Nanobody variants against an ASCH domain-containing protein

Target, an ASCH domain-containing protein: MAKKTKEAKNELYLVLTKEWFDKILSGEKKEEYRDFTDFYITRLGVIDKEGDLVDTKKYDTIRFQLGYAPEAPKMIVKCEDVIIEHDEDAGDVLTSENCNFVIVLGEILEKINC

Starting nanobody, numbered sequentially along the chain: EVQLVESGGGLVQPGGSLRLSCAASGFTGIILIMAWYRQAPGKGRELVAGILGRIPINYADSVKGRFTISRDNAKNTLYLQMNSLRPEDTAVYYCAAATLAEFLNGGPLHWGQGTLVTVSS

Here is the predicted structure of the unmutated complex.
Amino acid sequence: MAKKTKEAKNELYLVLTKEWFDKILSGEKKEEYRDFTDFYITRLGVIDKEGDLVDTKKYDTIRFQLGYAPEAPKMIVKCEDVIIEHDEDAGDVLTSENCNFVIVLGEILEKINC
Amino acid sequence: EVQLVESGGGLVQPGGSLRLSCAASGFTGIILIMAWYRQAPGKGRELVAGILGRIPINYADSVKGRFTISRDNAKNTLYLQMNSLRPEDTAVYYCAAATLAEFLNGGPLHWGQGTLVTVSS
Repeated sequence: MAKKTKEAKNELYLVLTKEWFDKILSGEKKEEYRDFTDFYITRLGVIDKEGDLVDTKKYDTIRFQLGYAPEAPKMIVKCEDVIIEHDEDAGDVLTSENCNFVIVLGEILEKINC
Repeated sequence: EVQLVESGGGLVQPGGSLRLSCAASGFTGIILIMAWYRQAPGKGRELVAGILGRIPINYADSVKGRFTISRDNAKNTLYLQMNSLRPEDTAVYYCAAATLAEFLNGGPLHWGQGTLVTVSS
């Protein structure tokens, strides 16, 4: 018998406002942005034992939820990548305000209460 | 005291390669951001490439595909591998860095003194 190996599915959970939820649902918005903060470094970055940021997390899917109501609309979207970008228009000197995480979105895989 | 010391600059022919290094010392904390900047004569300083931790983040369009930023595993040395060099890459190259705390609190980058790269026949 082959040994069963269970790989954990990596799903990112994000709550959105209606405007951004609807833009992703329609396919208009293909990227979701998050500020470069301690909180998102922990959720989107891979930190080694010495505290260095060594990679971005490889999520399989994102679960987007519209608001916090018990039966809020949700969608499961494929995560194509998580990258870090610098906004060159904000200036050449790198700061936490001009760098951000970019979650690159793929196909909508499931819709719930939409 | 924080120090950033660049090395590896010099004179090279078009099409050649150079590897720049920046040795960091005296930082009190994890160095999160490191970057290479350059300044050509009569021009402003421009970002060449940045790295957060060990993740490259933003190559200037003019160097994409030719330059590679990296850090060693010890986190004390930043590198810039420069291939297919062109005369317009001639500049003083500067290393810049900040710790995680400095970067997140809006502190300024620390800067090295620069190393000259001249690309000429």

All structures and binding effects were predicted by computer rather than measured.

(1) The first mutant carried L52Y+F103N, and its predicted binding was far worse. In the starting design, the initial baseline, Leu52 of CDR2 lay against the target's Phe36 and Ile84. Phe103 of CDR3 nestled among the target's Phe36, Leu94, Thr95 and Ser96. The mutant could not be placed reliably on the target. Disturbed nonpolar packing around Phe36 was a plausible cause, though neither edit could be blamed alone.

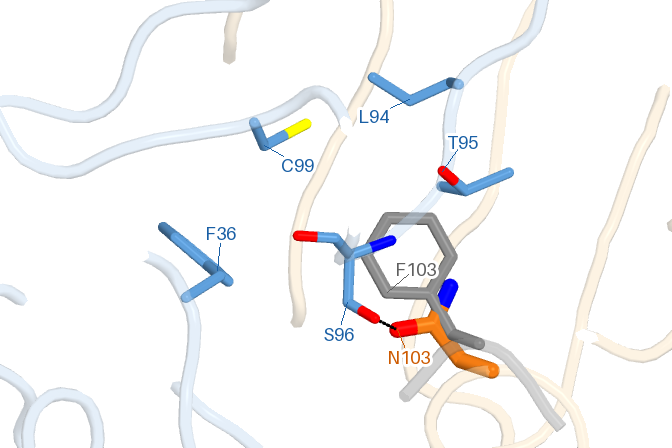
F103N beside the target's Phe36, Leu94, Thr95 and Ser96, with the old side chain gray, the new one orange and target residues blue. Here and below, any dashes link polar atoms that lie close in one sampled model; the text follows the consensus of the predictions, so the two can differ.

(2) Against the target, I30V made for an essentially unchanged binder in the prediction. Isoleucine and valine at this CDR1 position both rested against Gly51 in a target loop, so the extra carbon of isoleucine seemed to contribute little. The baseline was kept.

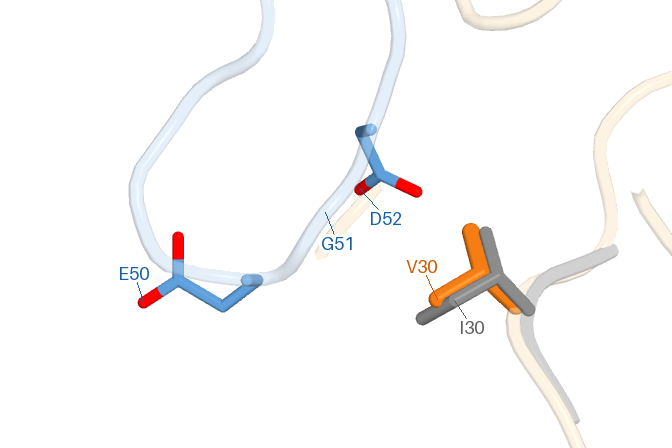
I30V beside the target's Glu50, Gly51 and Asp52.

(3) I33N+I55K greatly weakened predicted binding. The binder's Ile33 had touched the target's Leu94, while Ile55 had lain along the target's Leu53, Val54 and Asp55. No dependable complex emerged. Both edits put polar groups where hydrocarbon had packed, and the nearby aspartate apparently offered the lysine too little to compensate.

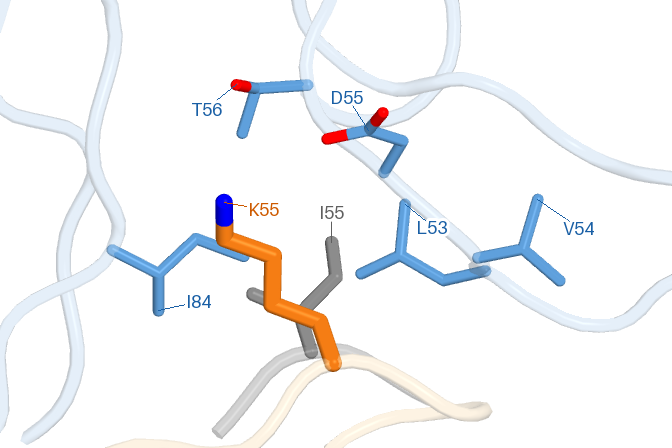
I55K with the target's Leu53, Val54, Asp55 and Ile84.

(4) With R54V+N58Y, computed binding worsened. Arg54 of CDR2 had leaned on the target's Val54 and shared a main-chain hydrogen bond with its Leu53, whereas valine only grazed them. The binder's Tyr58 still met the target's His86, but without the hydrogen bond of Asn58. Elsewhere, the binder's Tyr37, Ile55 and Leu109 also lost contacts, suggesting a general loosening.

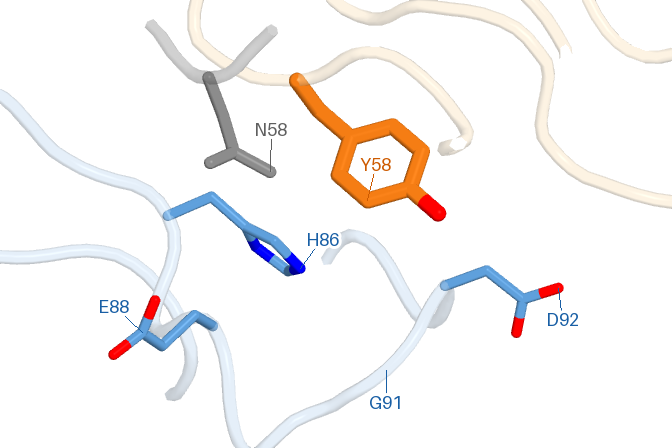
N58Y near the target's His86, Glu88 and Asp92.

(5) I33M+I57M made for a binder of about the same predicted strength. Met33 preserved the contact with the target's Leu94. Met57 stayed against the target's Ile84 while exchanging Leu94 for His86. Flexible, nonpolar methionine seemed an adequate substitute at both sites, but neither edit was carried forward.

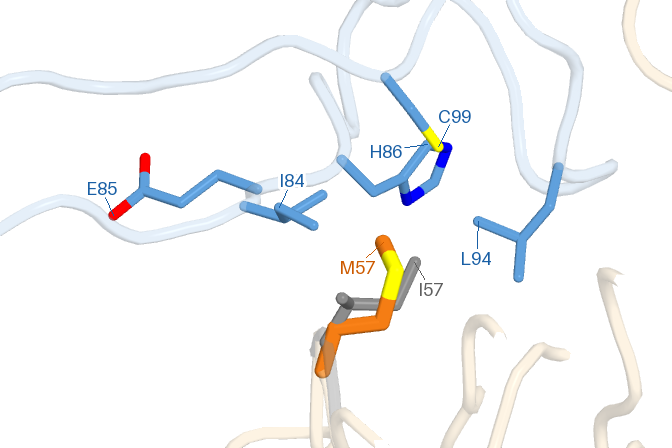
I57M among the target's Ile84, His86 and Leu94.

(6) N58I+F103E weakened modelled binding. Ile58 touched the target's His86 but could not hydrogen-bond to it. Glu103 formed hydrogen bonds with the target's Ser96, yet gave up the ring's contacts with Phe36 and Leu94. Other contacts shifted, and a salt bridge appeared between the binder's Arg71 and the target's Asp52. The polar gains apparently did not repay the losses.

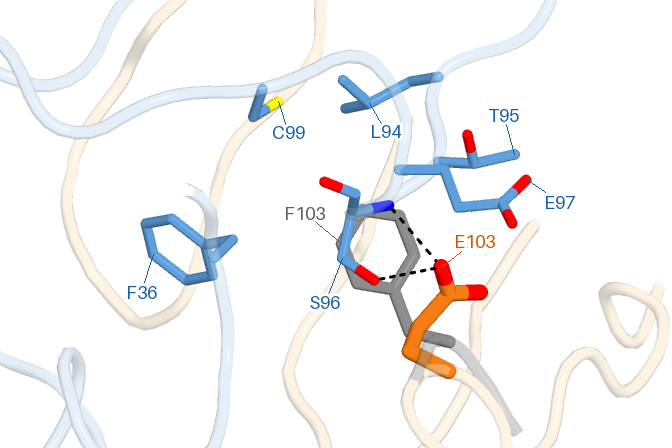
F103E with the target's Phe36, Leu94, Thr95 and Ser96.

(7) The next mutant carried F103Q alone, and predicted binding fell sharply. No credible bound arrangement was found, so the contacts of glutamine could not be read. This single edit isolated the importance of Phe103: a flexible amide presumably could not replace a flat, nonpolar ring against the target's Phe36 and Leu94.

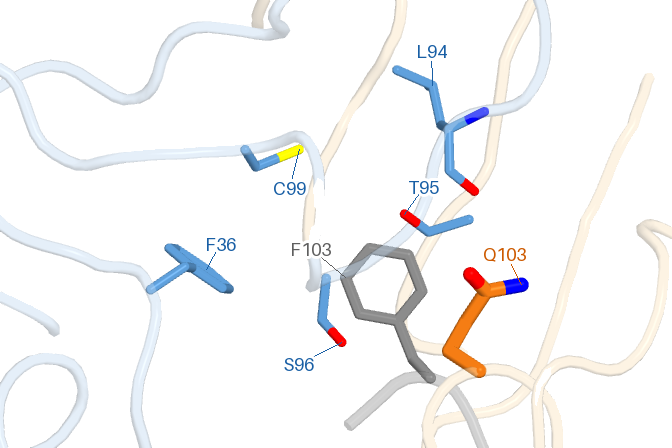
F103Q near the target's Phe36, Leu94 and Ser96.

(8) Against the target, A35Y+G53Y made for a far worse predicted binder. The binder's Ala35 and Gly53 had only brushed the target's Leu94 and Leu53, respectively, and with two tyrosines the position of the nanobody became uncertain. One or both sites may have lacked room for a ring, or CDR2 may have needed the backbone freedom of glycine.

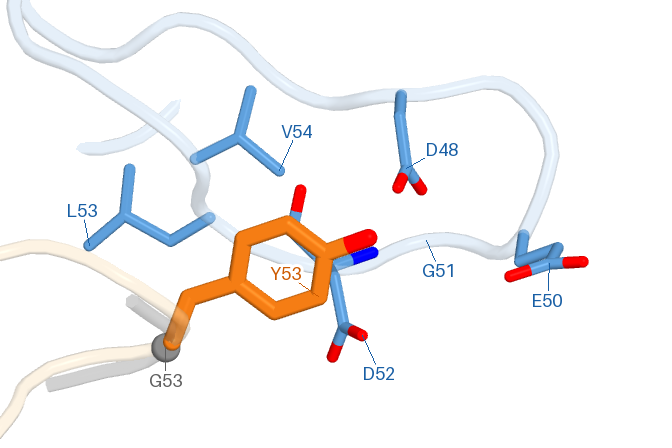
G53Y laid onto the baseline's pose, near the target's Gly51, Asp52, Leu53 and Val54.

(9) N105S+G107E left computed binding about the same. Neither CDR3 position made lasting contact with the target before or after the edits, which probably explained why even an added charge mattered little. The baseline stood.

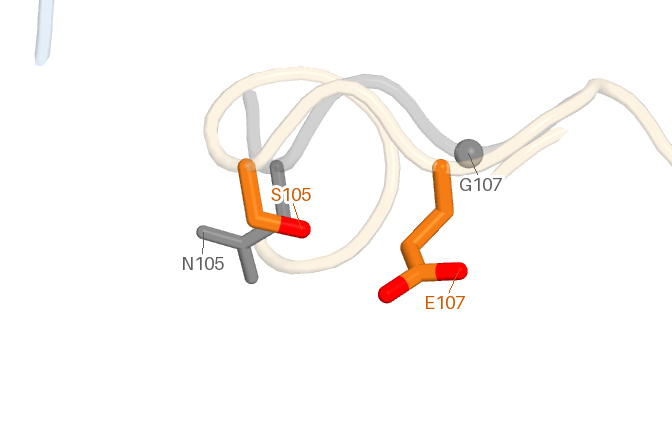
N105S+G107E, with no target residue close enough to be drawn.

(10) When the edit was F103Y, predicted binding deteriorated severely, and the nanobody had no reliable placement. Tyrosine kept the ring that had met the target's Phe36 and Leu94, adding only a hydroxyl. Aromatic character was therefore insufficient. The site may have been too tight for that group, or unable to satisfy it once it left water.

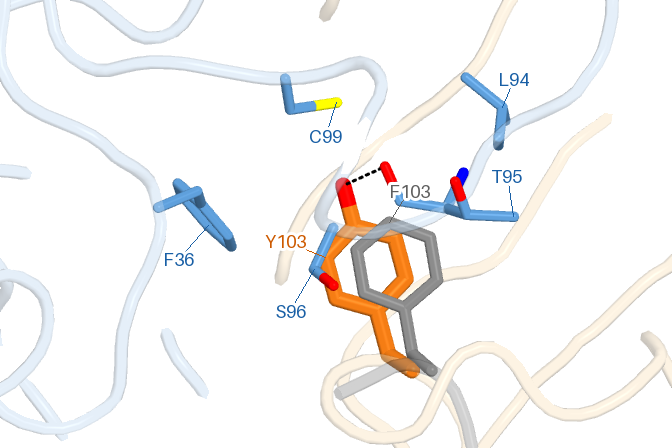
F103Y among the target's Phe36, Leu94, Ser96 and Cys99.

(11) N58S+L109Y made for much the same binder in the model. Ser58 reproduced asparagine's hydrogen bond to the target's His86. Tyr109 retained leucine's contact with the target's Val93 and also reached Leu94, bonding to its backbone, while the binder's Asn73 engaged the target's Asp52. These additions brought no evident benefit, for reasons the contacts did not reveal, and the mutant was set aside.

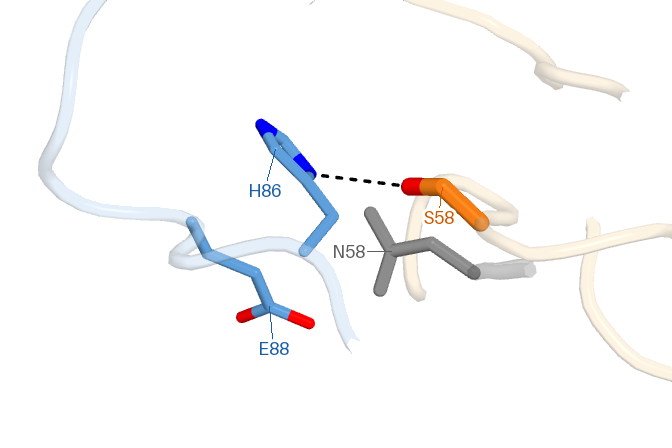
N58S beside the target's His86 and Glu88.

(12) I30H+N58S strengthened predicted binding. Where Ile30 had simply rested against the target's Gly51, His30 formed a hydrogen bond to the backbone of Glu50. Ser58 maintained the bond to the target's His86. A polar side chain plausibly suited the acidic loop around Gly51 better, although I30H was not tested alone. This mutant became the baseline.

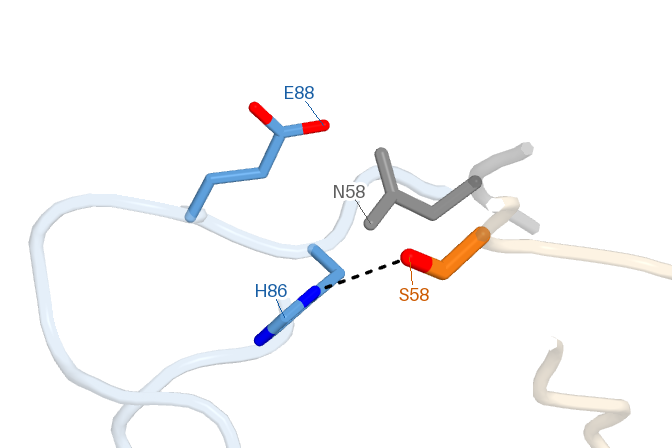
N58S with the target's His86 and Glu88.

(13) For H30T+F103I, the computed result was far weaker binding, with no trustworthy complex. Threonine may have been too short to preserve the bond to the target's Glu50. Isoleucine, though nonpolar, branches close to the backbone and may have fitted poorly where the ring had met the target's Phe36. The two effects could not be separated.

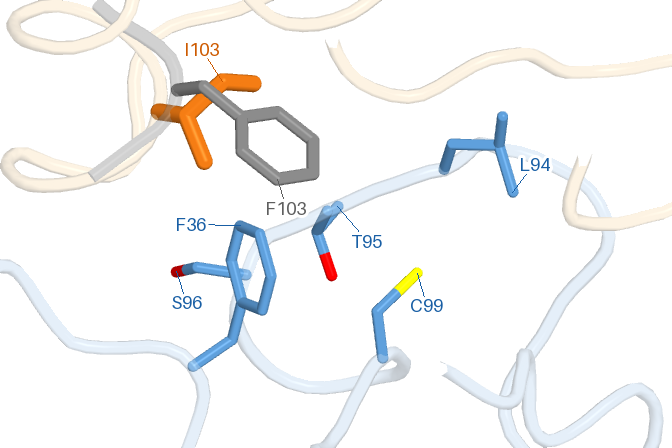
F103I beside the target's Phe36, Leu94, Thr95 and Ser96.

(14) S58N+L104E made for a worse predicted binder. The restored Asn58 hydrogen-bonded to the target's His86 and Glu88. Leu104 had covered the target's Phe36 and Thr37 and the helical residues Asp38 and Ile41. Glu104 lost that packing and, despite bonding to the backbone of Asp38, brought its negative charge close to that aspartate. This seemed the likelier source of harm, although the reversion might have contributed.

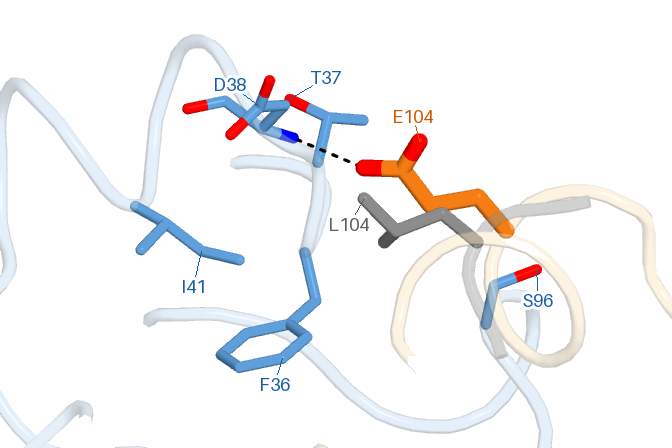
L104E near the target's Phe36, Thr37, Asp38 and Ile41.

(15) S58T+F103V weakened modelled binding by a wide margin and left the bound arrangement unresolved. Threonine retained a hydroxyl that could in principle reach the target's His86, whereas valine offered much less surface than phenylalanine to the target's Phe36 and Leu94. The earlier single edits pointed toward position 103, without clearing S58T.

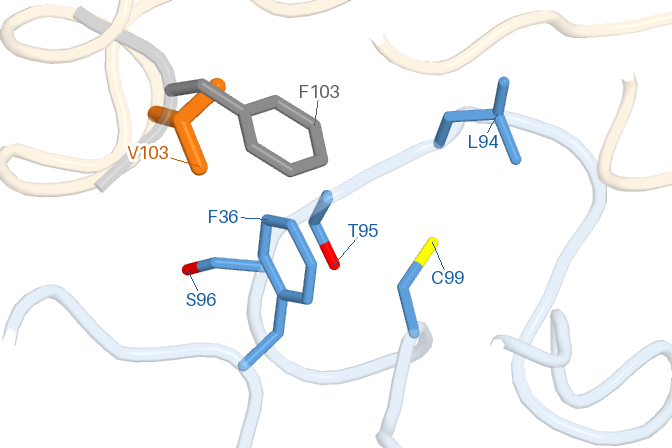
F103V laid onto the baseline's pose, with the target's Phe36, Leu94 and Ser96.

(16) With F103A+L104Q, predicted binding declined. Ala103 kept the main-chain hydrogen bond to the target's Ser96 but none of the ring's packing. Gln104 only skimmed the target's Thr37, Asp38 and Ser96, so neither position now covered Phe36. Lost nonpolar contact probably accounted for the decline, but the contacts did not explain why it was milder than with F103Q or F103Y.

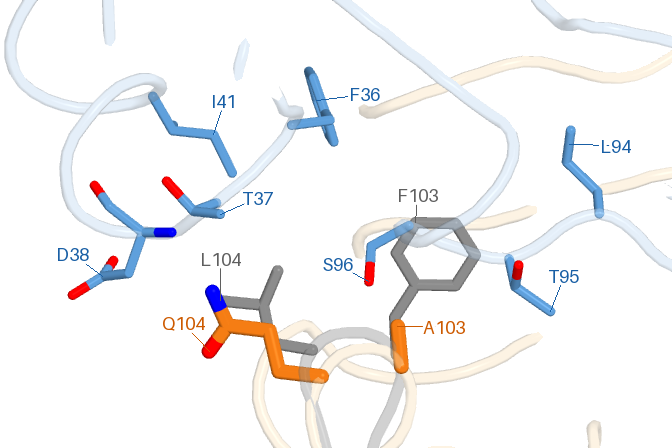
F103A+L104Q with the target's Phe36, Asp38, Ile41, Leu94 and Ser96.

(17) Against the target, I33L made for a better predicted binder. Both isomers touched the target's Leu94, which actually lost its backbone hydrogen bond from the binder's Tyr37 and its contact with Ile57. Moving the side-chain branch outward may have eased the fit, but the contacts alone did not explain the gain. Leu33 joined the baseline.

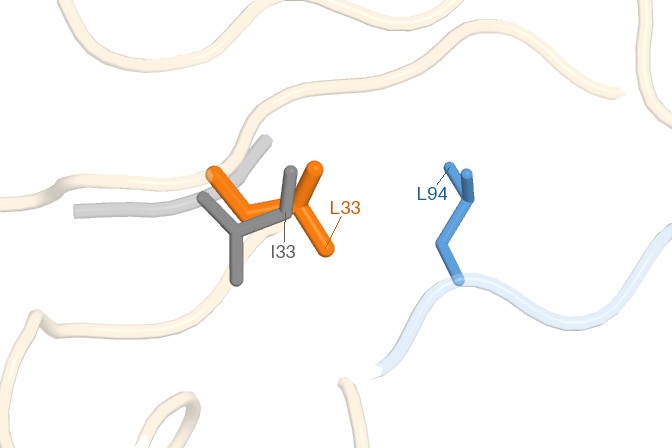
I33L beside the target's Leu94.

(18) H30N+R54Y strengthened computed binding. Asn30 hydrogen-bonded to the target's Asp52 and the backbone of Glu50, as His30 had in the latest baseline. Tyr54 preserved the main-chain bond to the target's Leu53 and the contact with Val54, and additionally lay against Asp52. The broad ring may have covered this loop more fully, though the gain belonged to the pair. Both edits were retained.

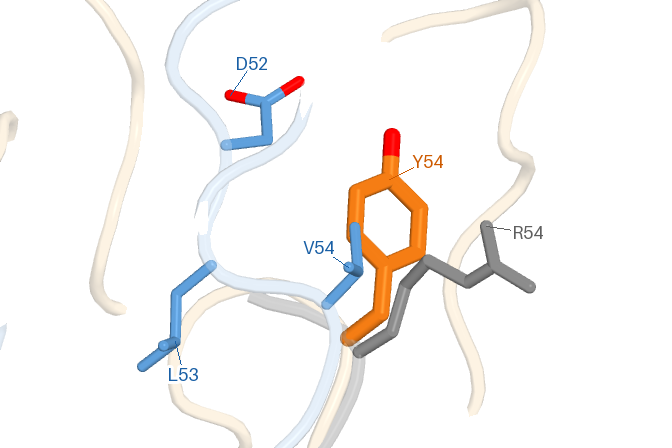
R54Y with the target's Asp52, Leu53 and Val54.

The best design overall carried I30N+I33L+R54Y+N58S. It was predicted to bind far better than the start, with moderate confidence in the modelled interface.

Final sequence: EVQLVESGGGLVQPGGSLRLSCAASGFTGNILLMAWYRQAPGKGRELVAGILGYIPISYADSVKGRFTISRDNAKNTLYLQMNSLRPEDTAVYYCAAATLAEFLNGGPLHWGQGTLVTVSS

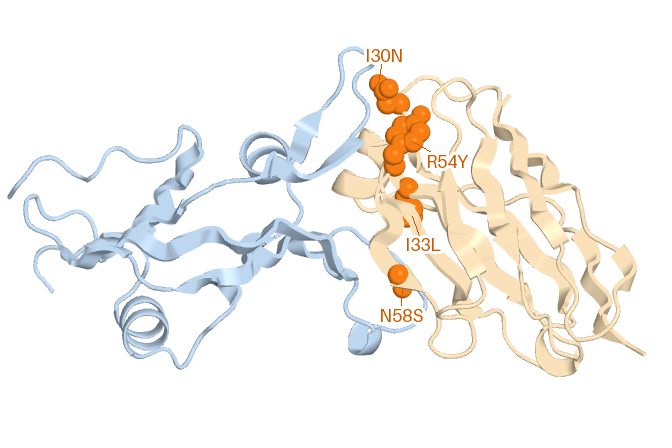
The whole final complex, with the target pale blue, the binder pale orange and the side chains that differ from the start as orange spheres.

The predictions favored a nonpolar core fitted to the target's Phe36 and Leu94. The binder's Phe103 touched both, and every mutant that replaced it fared worse, even with tyrosine as the only change. Leu104 extended this surface to the target's Ile41, and the binder's Leu32 and Leu52 also met Phe36. Opposite Leu94, leucine was preferred to isoleucine at binder position 33. Ile55 and Ile57 supplied further packing, against the target's Leu53 to Asp55 and Ile84, respectively.

Around that core, the favored designs offered a hydrogen-bond donor, asparagine or histidine, at position 30 toward the target's Glu50 and Asp52. The best paired Asn30 with Tyr54, keeping the main-chain bond to the target's Leu53. A small polar residue, serine or asparagine, suited position 58 opposite the target's His86. The framework took part too, with Tyr37 and Leu47 meeting the target's Asp92 and Lys64 pairing with its Glu88.

The clearest thing to avoid was replacing Phe103. On the less direct evidence of paired edits, the predictions also disfavored polar or charged side chains at binder positions 33, 55 and 104, notably an acid facing the target's Asp38, and bulky rings at 35 and 53. Additional hydrogen bonds did not rescue mutants that had lost the central nonpolar packing.